Side-chain swaps in a nanobody against alkylmercury lyase

The surface of alkylmercury lyase covered by this nanobody centred on a short, alanine-rich helix, with a beta strand beside it and loops at either end. Alanines and leucines made much of the patch nonpolar, while a serine, a glutamate and a glutamine offered polar groups. All structures and binding effects described here came from computation, and none was measured.

Target sequence: MSFELRTTPGCPNSSPALELFHAALRAEGLDPGLVTVLELTSEAEAAALQFHGSPSFISDGRDLFPSAAGTGLSCRVYPTGSGLSGLPSLESLRTGVRGPGAAA

Starting nanobody sequence: EVQLVESGGGLVQPGGSLTLSCAASGSISSFLAMAWYRQAPGKKRELVAGILRDGTTRYMDSVKGRFTISRDNAKNSVYLQMNSLRAEDTAVYYCAAFSALRTLKEYWGQGTLVTVSS

Residues were numbered sequentially along each chain, without an antibody numbering scheme. In the starting model, the nanobody's CDR3 loop laid F98 against target A44, E45 and A48, and L104 against target L38, L40, E45 and L49. In the same loop, A100 met target L38, and E106 hydrogen-bonded to target S42 while lying near the like-charged E45. From CDR1, L32 and A33 touched target L49 and A48 respectively, and from CDR2, R58 rested on target Q50. The framework took part too, with L47 on target A47, Y37 and W108 on target A44, and a hydrogen bond from Y37 to that alanine's backbone.

Each variant was made from the best design so far, called the working design, and compared with it. All swaps were in the nanobody.

The first variant combined L52F and L104D, and its predicted affinity was far lower. Binder L52, in CDR2, had only grazed target A48, L49 and Q50, whereas L104 had sat among the target's leucines. The variant could not be placed reliably, so its contacts were unknown. An aspartate beside nonpolar side chains and target E45 was a plausible liability, although the bulkier phenylalanine may also have contributed.

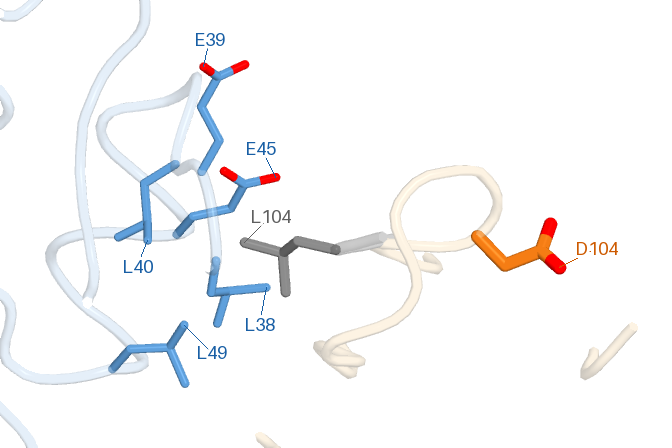
L104D is shown near target L38, L40, E45 and L49 with the variant laid onto the earlier pose, the old side chain in gray, the new one in orange and target residues in blue. The close-ups each come from a single predicted structure, whose polar contacts are dashed; only those that persist from model to model count as bonds in the text.

With D54I and T103R, computed binding went up. In CDR2, D54 had made only glancing contact with target R62, but I54 settled against both G61 and R62, and binder L52 gained packing on target L49. Position 103 in CDR3 skimmed target L38 before and after. The contacts pointed to nonpolar packing at position 54 as the likelier cause, though neither swap was tested alone. Both entered the working design.

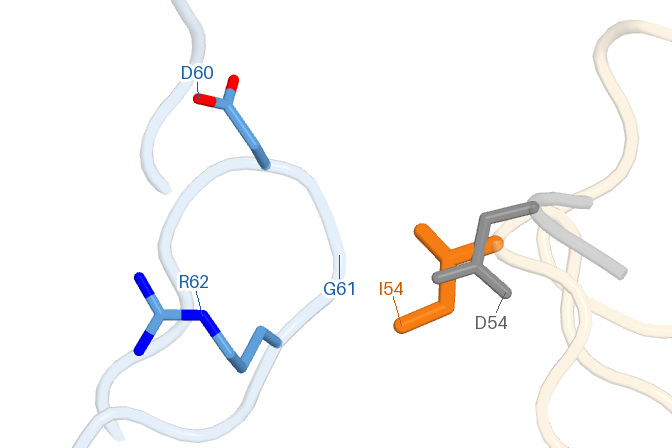
D54I is shown beside target D60, G61 and R62.

The pairing of I28V with L52T was predicted to weaken binding greatly. Position 28 in CDR1 made no lasting contact in either form. Binder L52 had lain against target L49 and Q50, while T52 merely brushed A48, and binder L104 lost its contact with target L38. Threonine, shorter and more polar, probably could not cover the end of the helix as leucine had.

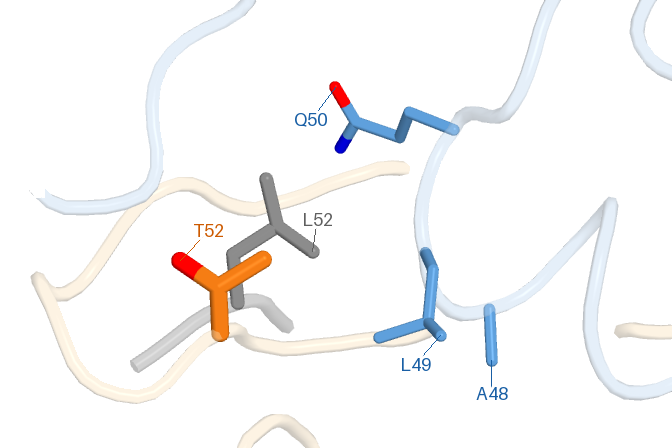
L52T is shown with target A48, L49 and Q50.

Next came S99A and A100R in CDR3, and the modelled interface improved. Neither residue at position 99 engaged the target steadily. R100 kept alanine's contact with target L38 and added hydrogen bonds to target T36 and the backbone of V37. Arginine's length and hydrogen-bond donors seemed to suit this strand, although an effect of A99 on loop shape could not be excluded. Both swaps were carried forward.

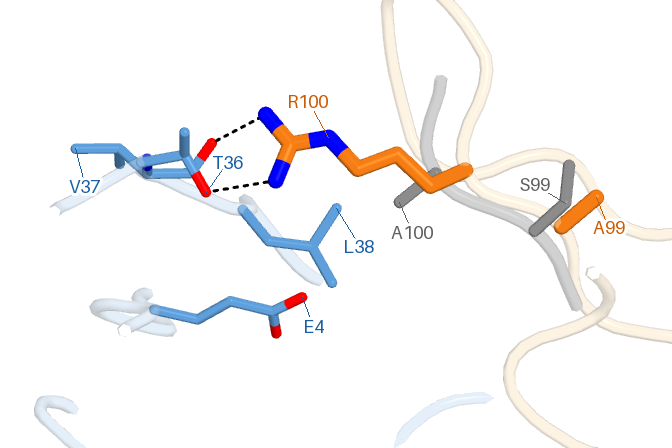
A100R and S99A are shown with target E4, T36, V37 and L38.

A variant carrying L52T and R102G had much lower predicted affinity. It yielded no dependable model of the complex. The swaps removed the leucine that touched target L49 and Q50, along with a CDR3 arginine that had no stable contact. Lost packing was one possible cause, and a loop loosened by glycine was another.

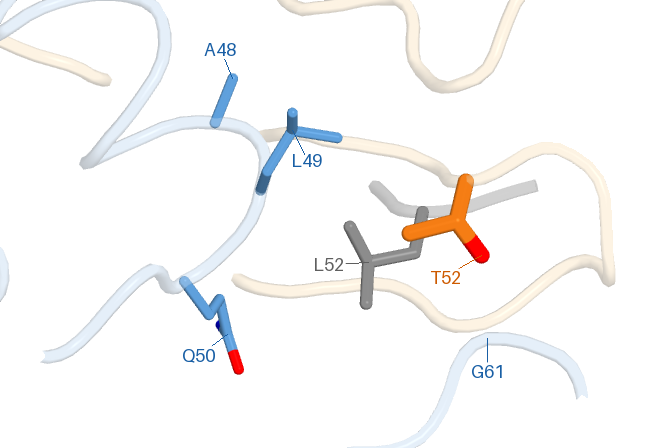
L52T is drawn with target A48, L49, Q50 and G61.

When L52T was paired with R58K, computed binding fell steeply. K58 still rested on target Q50, as arginine had, but T52 gave up the packing on target L49 and Q50 for faint contact with A48 and Q50. L52T had now fared badly with three different partners, which made it the common suspect without clearing the lysine.

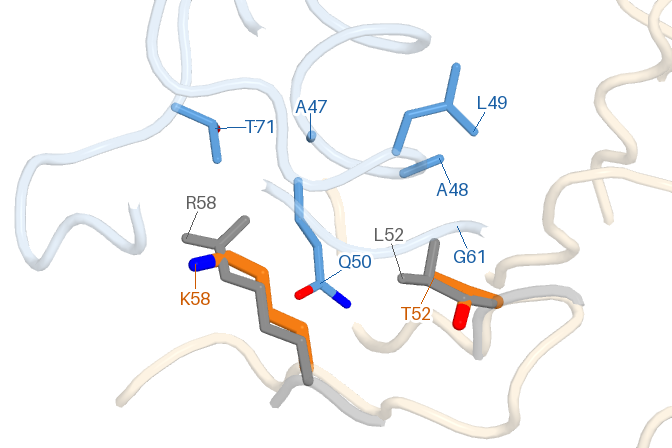
R58K and L52T are shown with target A47, A48, L49, Q50 and T71.

The swaps T56S and K105R were predicted to be harmless, with no clear gain. Position 56 in CDR2 only grazed target Q50 as either threonine or serine, and position 105 in CDR3 formed no persistent contact as either lysine or arginine. The working design stayed as it was.

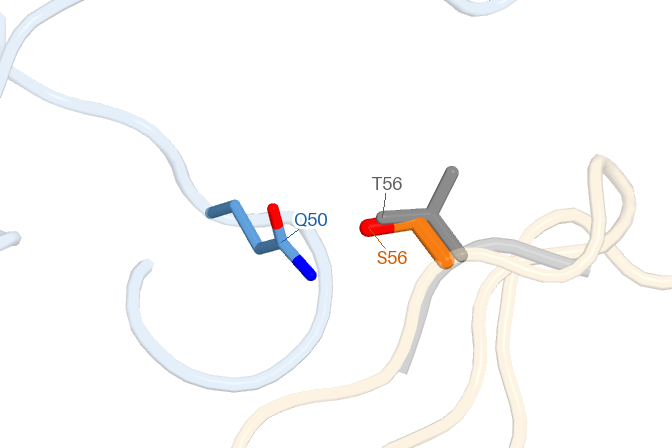
T56S is shown next to target Q50.

With L52W and L104M, the modelled interface deteriorated severely, and no reliable binding arrangement emerged. Both leucines had touched target L49, with L52 also reaching Q50 and L104 also reaching L38, L40 and E45. Tryptophan is much larger than leucine and methionine more flexible, so the result suggested that nonpolar character alone was insufficient at one or both sites.

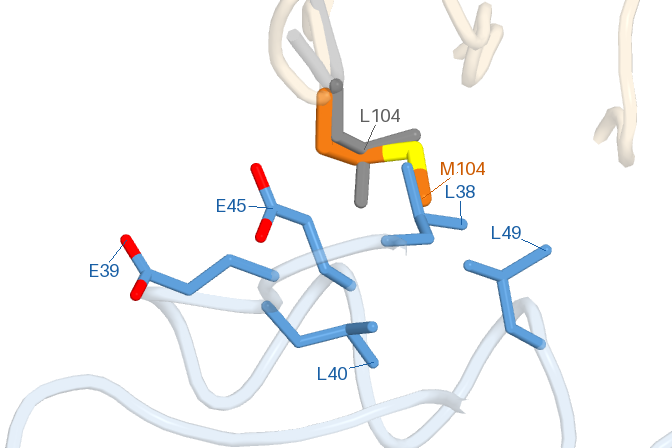
L104M is shown near target L38, L40, E45 and L49, with the variant overlaid on the earlier pose.

F98L together with R100P was predicted to be very harmful. The variant's position on the target was uncertain, leaving only the old contacts as a guide. Leucine removed the aromatic ring that had covered target A44, E45 and A48. Proline could not replace arginine's hydrogen bonds to target T36 and V37, and it may also have bent CDR3.

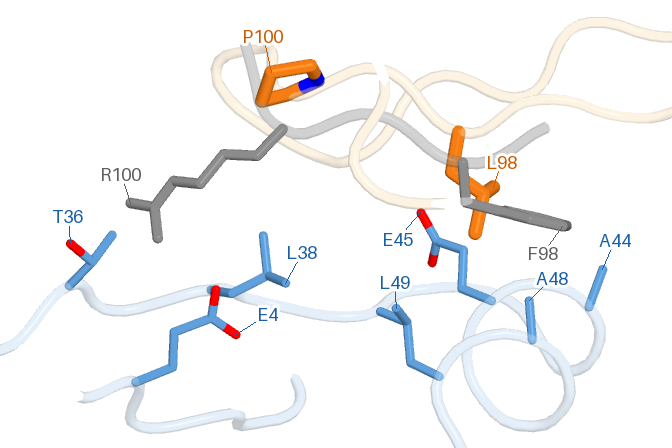
F98L and R100P are shown with target T36, L38, A44, E45 and A48.

For F31I with T56S, predicted affinity was higher. Position 31 in CDR1 had no steady contact before or after. S56 hydrogen-bonded to target Q50, which threonine had only skimmed, and binder R58 gained packing and a hydrogen bond with target T71. T56S had produced neither that Q50 bond nor a gain alongside K105R, so F31I may have helped indirectly, though the contacts did not show how. Both swaps joined the working design.

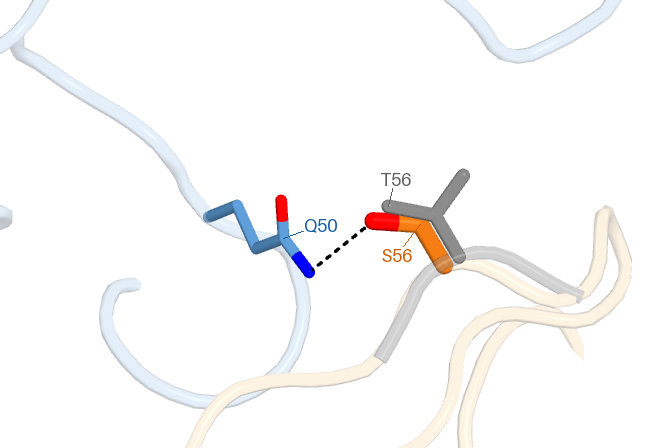
T56S is drawn with target Q50.

The variant with R58K and F98Y showed a large drop in computed binding. In the working design, R58 had hydrogen-bonded to target T71 and the backbone of A47, whereas K58 retained only the packing on Q50. Y98 held on to target E45 and A48 but lost A44. Binder Y37 also lost its hold on target A44, and binder A33 came off target A48. Tyrosine's extra hydroxyl may have crowded a close fit, while lysine lacked arginine's broad hydrogen-bonding tip.

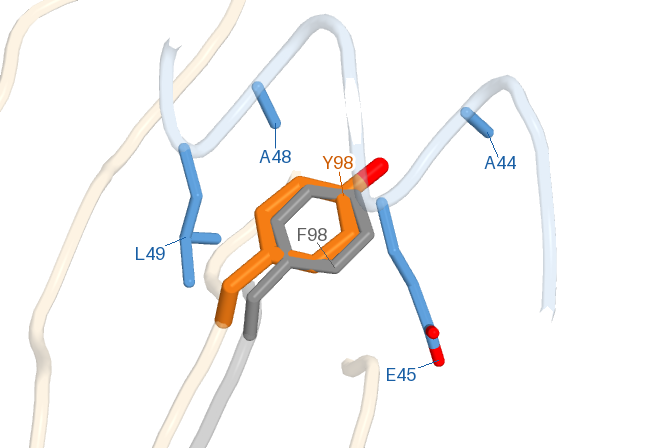
F98Y is shown with target A44, E45, A48 and L49.

L104I and K105Q were predicted to weaken binding. I104 touched the same target residues as leucine, namely L38, L40, E45 and L49, and position 105 still had no regular partner. The contacts therefore did not explain the loss. Isoleucine's different branching and the removal of a positive charge were both candidates.

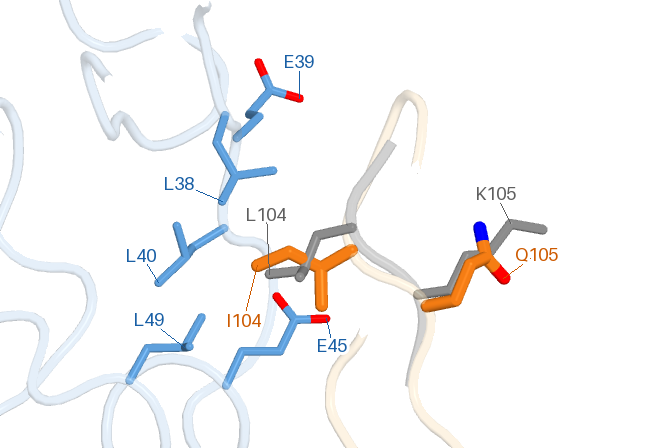
L104I and K105Q are shown with target L38, L40, E45 and L49.

Combining I54R with F98Y made predicted affinity far lower. R54 still lay against target G61 and R62, but it brought a positive charge close to that of R62. Y98 again lost target A44, and binder A33 and Y37 again lost their packing on the helix. Binder R58 traded packing on target T71 for A47, and a new backbone hydrogen bond from binder S56 to target Q50 did not compensate. The recurring pattern implicated tyrosine, with charge repulsion perhaps adding to the cost.

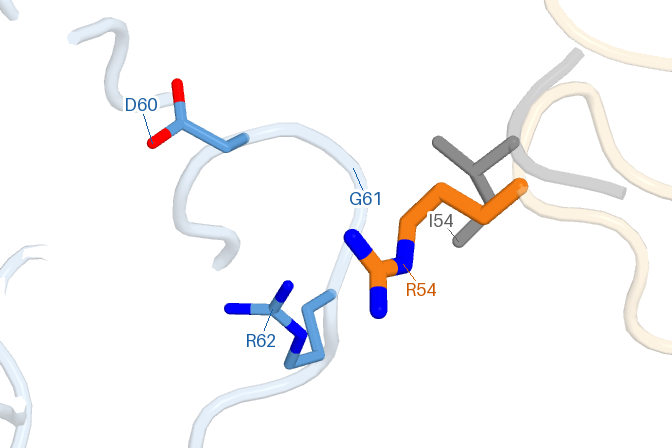
I54R is shown beside target D60, G61 and R62.

L32F and L52N sent computed binding sharply down. The complex could not be modelled with confidence. Both original leucines had leaned on target L49, so a larger ring at position 32, a polar amide at position 52, or the two together could have spoiled the fit around that side chain.

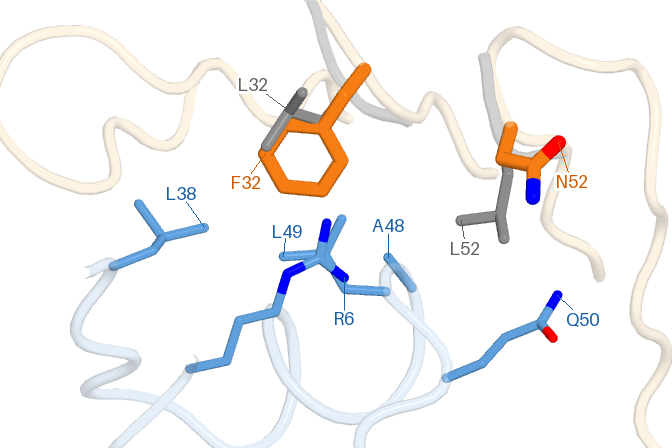
L32F and L52N are shown near target L38, A48, L49 and Q50, with the variant superimposed on the earlier pose.

With F98I and L104K, the modelled interface deteriorated greatly. K104 kept none of leucine's steady contacts, and I98 touched target E45, A48 and L49 but no longer A44. Binder K105 now formed a salt bridge with target E45 and a hydrogen bond to the backbone of E39, while binder S56 and R58 lost their hydrogen bonds to the target. The likely lesson was that a new salt bridge could not repay the loss of nonpolar packing and the disturbance in CDR2.

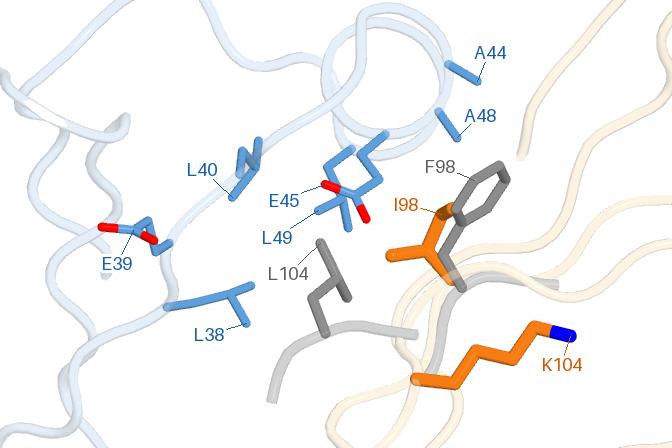
F98I and L104K are shown with target L38, L40, A44, E45, A48 and L49.

The pair R58K and E106R was predicted to be strongly harmful. Reversing the charge near target E45 might have looked attractive, but R106 lost glutamate's hydrogen bond to target S42 and its packing on E45, and only brushed A44. K58 lost the bonds to target A47 and T71. Binder A33 and Y37 also came away from the helix, although binder S56 gained a backbone bond to target Q50. The original contacts apparently mattered more than relief of the charge repulsion.

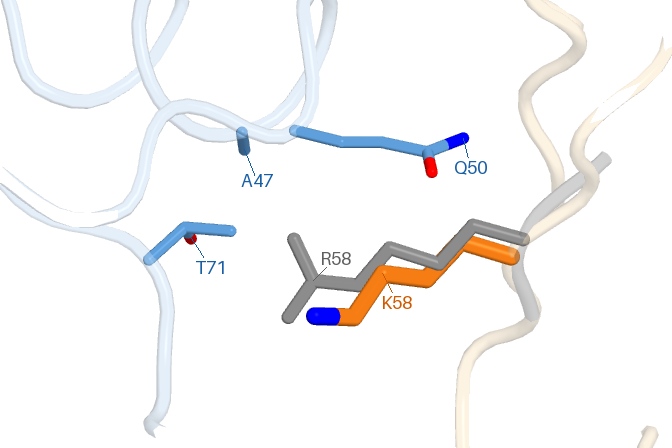
R58K is shown with target A47, Q50 and T71.

S56I and R100F left predicted affinity about the same. I56 lost the hydrogen bond to target Q50 and made only light contact with Q50 and R62. F100 lay on target T36 and L38, giving up arginine's hydrogen bonds and a salt bridge to target E4 that the working design had by then acquired. Packing by the ring may have replaced those polar contacts, or the two swaps may have offset each other. Neither was kept.

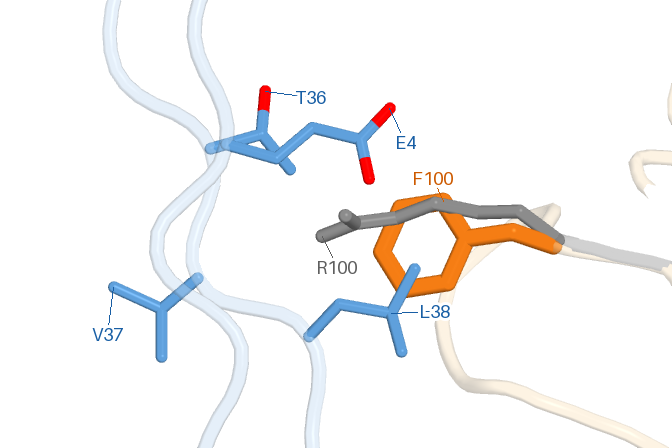
R100F is shown with target E4, T36, V37 and L38.

For L32Y with R100L, computed binding went far down, and no trustworthy pose was found. L32 had touched target L49, and R100 had reached target E4, T36, V37 and L38. Position 100 had already accommodated alanine and phenylalanine, while an aromatic residue at position 32 had featured in another large loss. Suspicion thus fell more on L32Y, though it was not isolated.

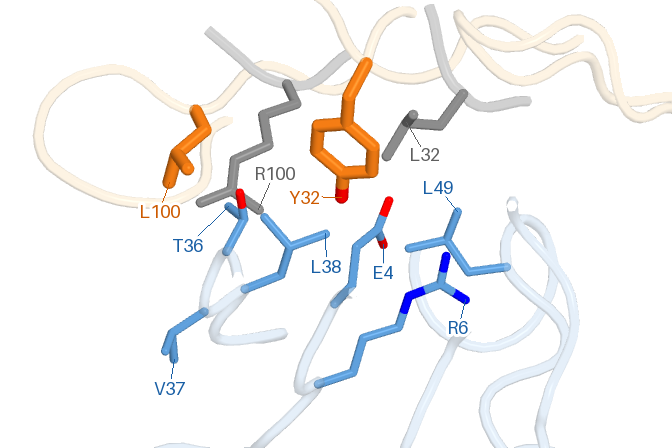
R100L and L32Y are shown near target E4, T36, L38 and L49, with the variant laid onto the earlier pose.

The best design overall carried F31I, D54I, T56S, S99A, A100R and T103R. Its predicted affinity was far higher than that of the starting nanobody, and its interface was modelled with confidence.

Final nanobody sequence: EVQLVESGGGLVQPGGSLTLSCAASGSISSILAMAWYRQAPGKKRELVAGILRIGSTRYMDSVKGRFTISRDNAKNSVYLQMNSLRAEDTAVYYCAAFARLRRLKEYWGQGTLVTVSS

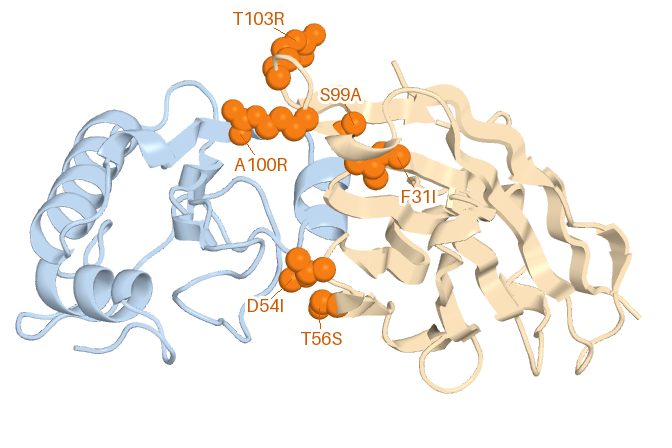
The whole final complex is shown with the target in pale blue, the binder in pale orange and the side chains that differ from the start as orange spheres.

The predictions favored a closely fitted nonpolar cover for the target's helix and neighbouring leucines. On the binder this meant phenylalanine at 98 and leucine at 32, 52 and 104, supported by A33, Y37, L47 and W108. Around that core they favored keeping binder R58 for its bonds to target A47 and T71, and binder E106 for its bond to target S42. Gains came with changes at the rim: a nonpolar isoleucine at 54 against target G61 and R62, a small serine at 56 beside target Q50, and a long arginine at 100 reaching the strand. Positions 56 and 100 allowed some freedom, since isoleucine and phenylalanine there together did about as well.

Because swaps always came in pairs, the warnings remained inferences. The predictions disfavored charge at binder position 104, aromatic rings at 32, polar or bulky replacements at 52, proline at 100, and arginine at 54 or 106. Even the mild-looking swaps F98Y, R58K and L104I appeared only in variants with lower predicted affinity, so the favored course was to preserve the side chains around the helix and add contacts at the edge of the patch.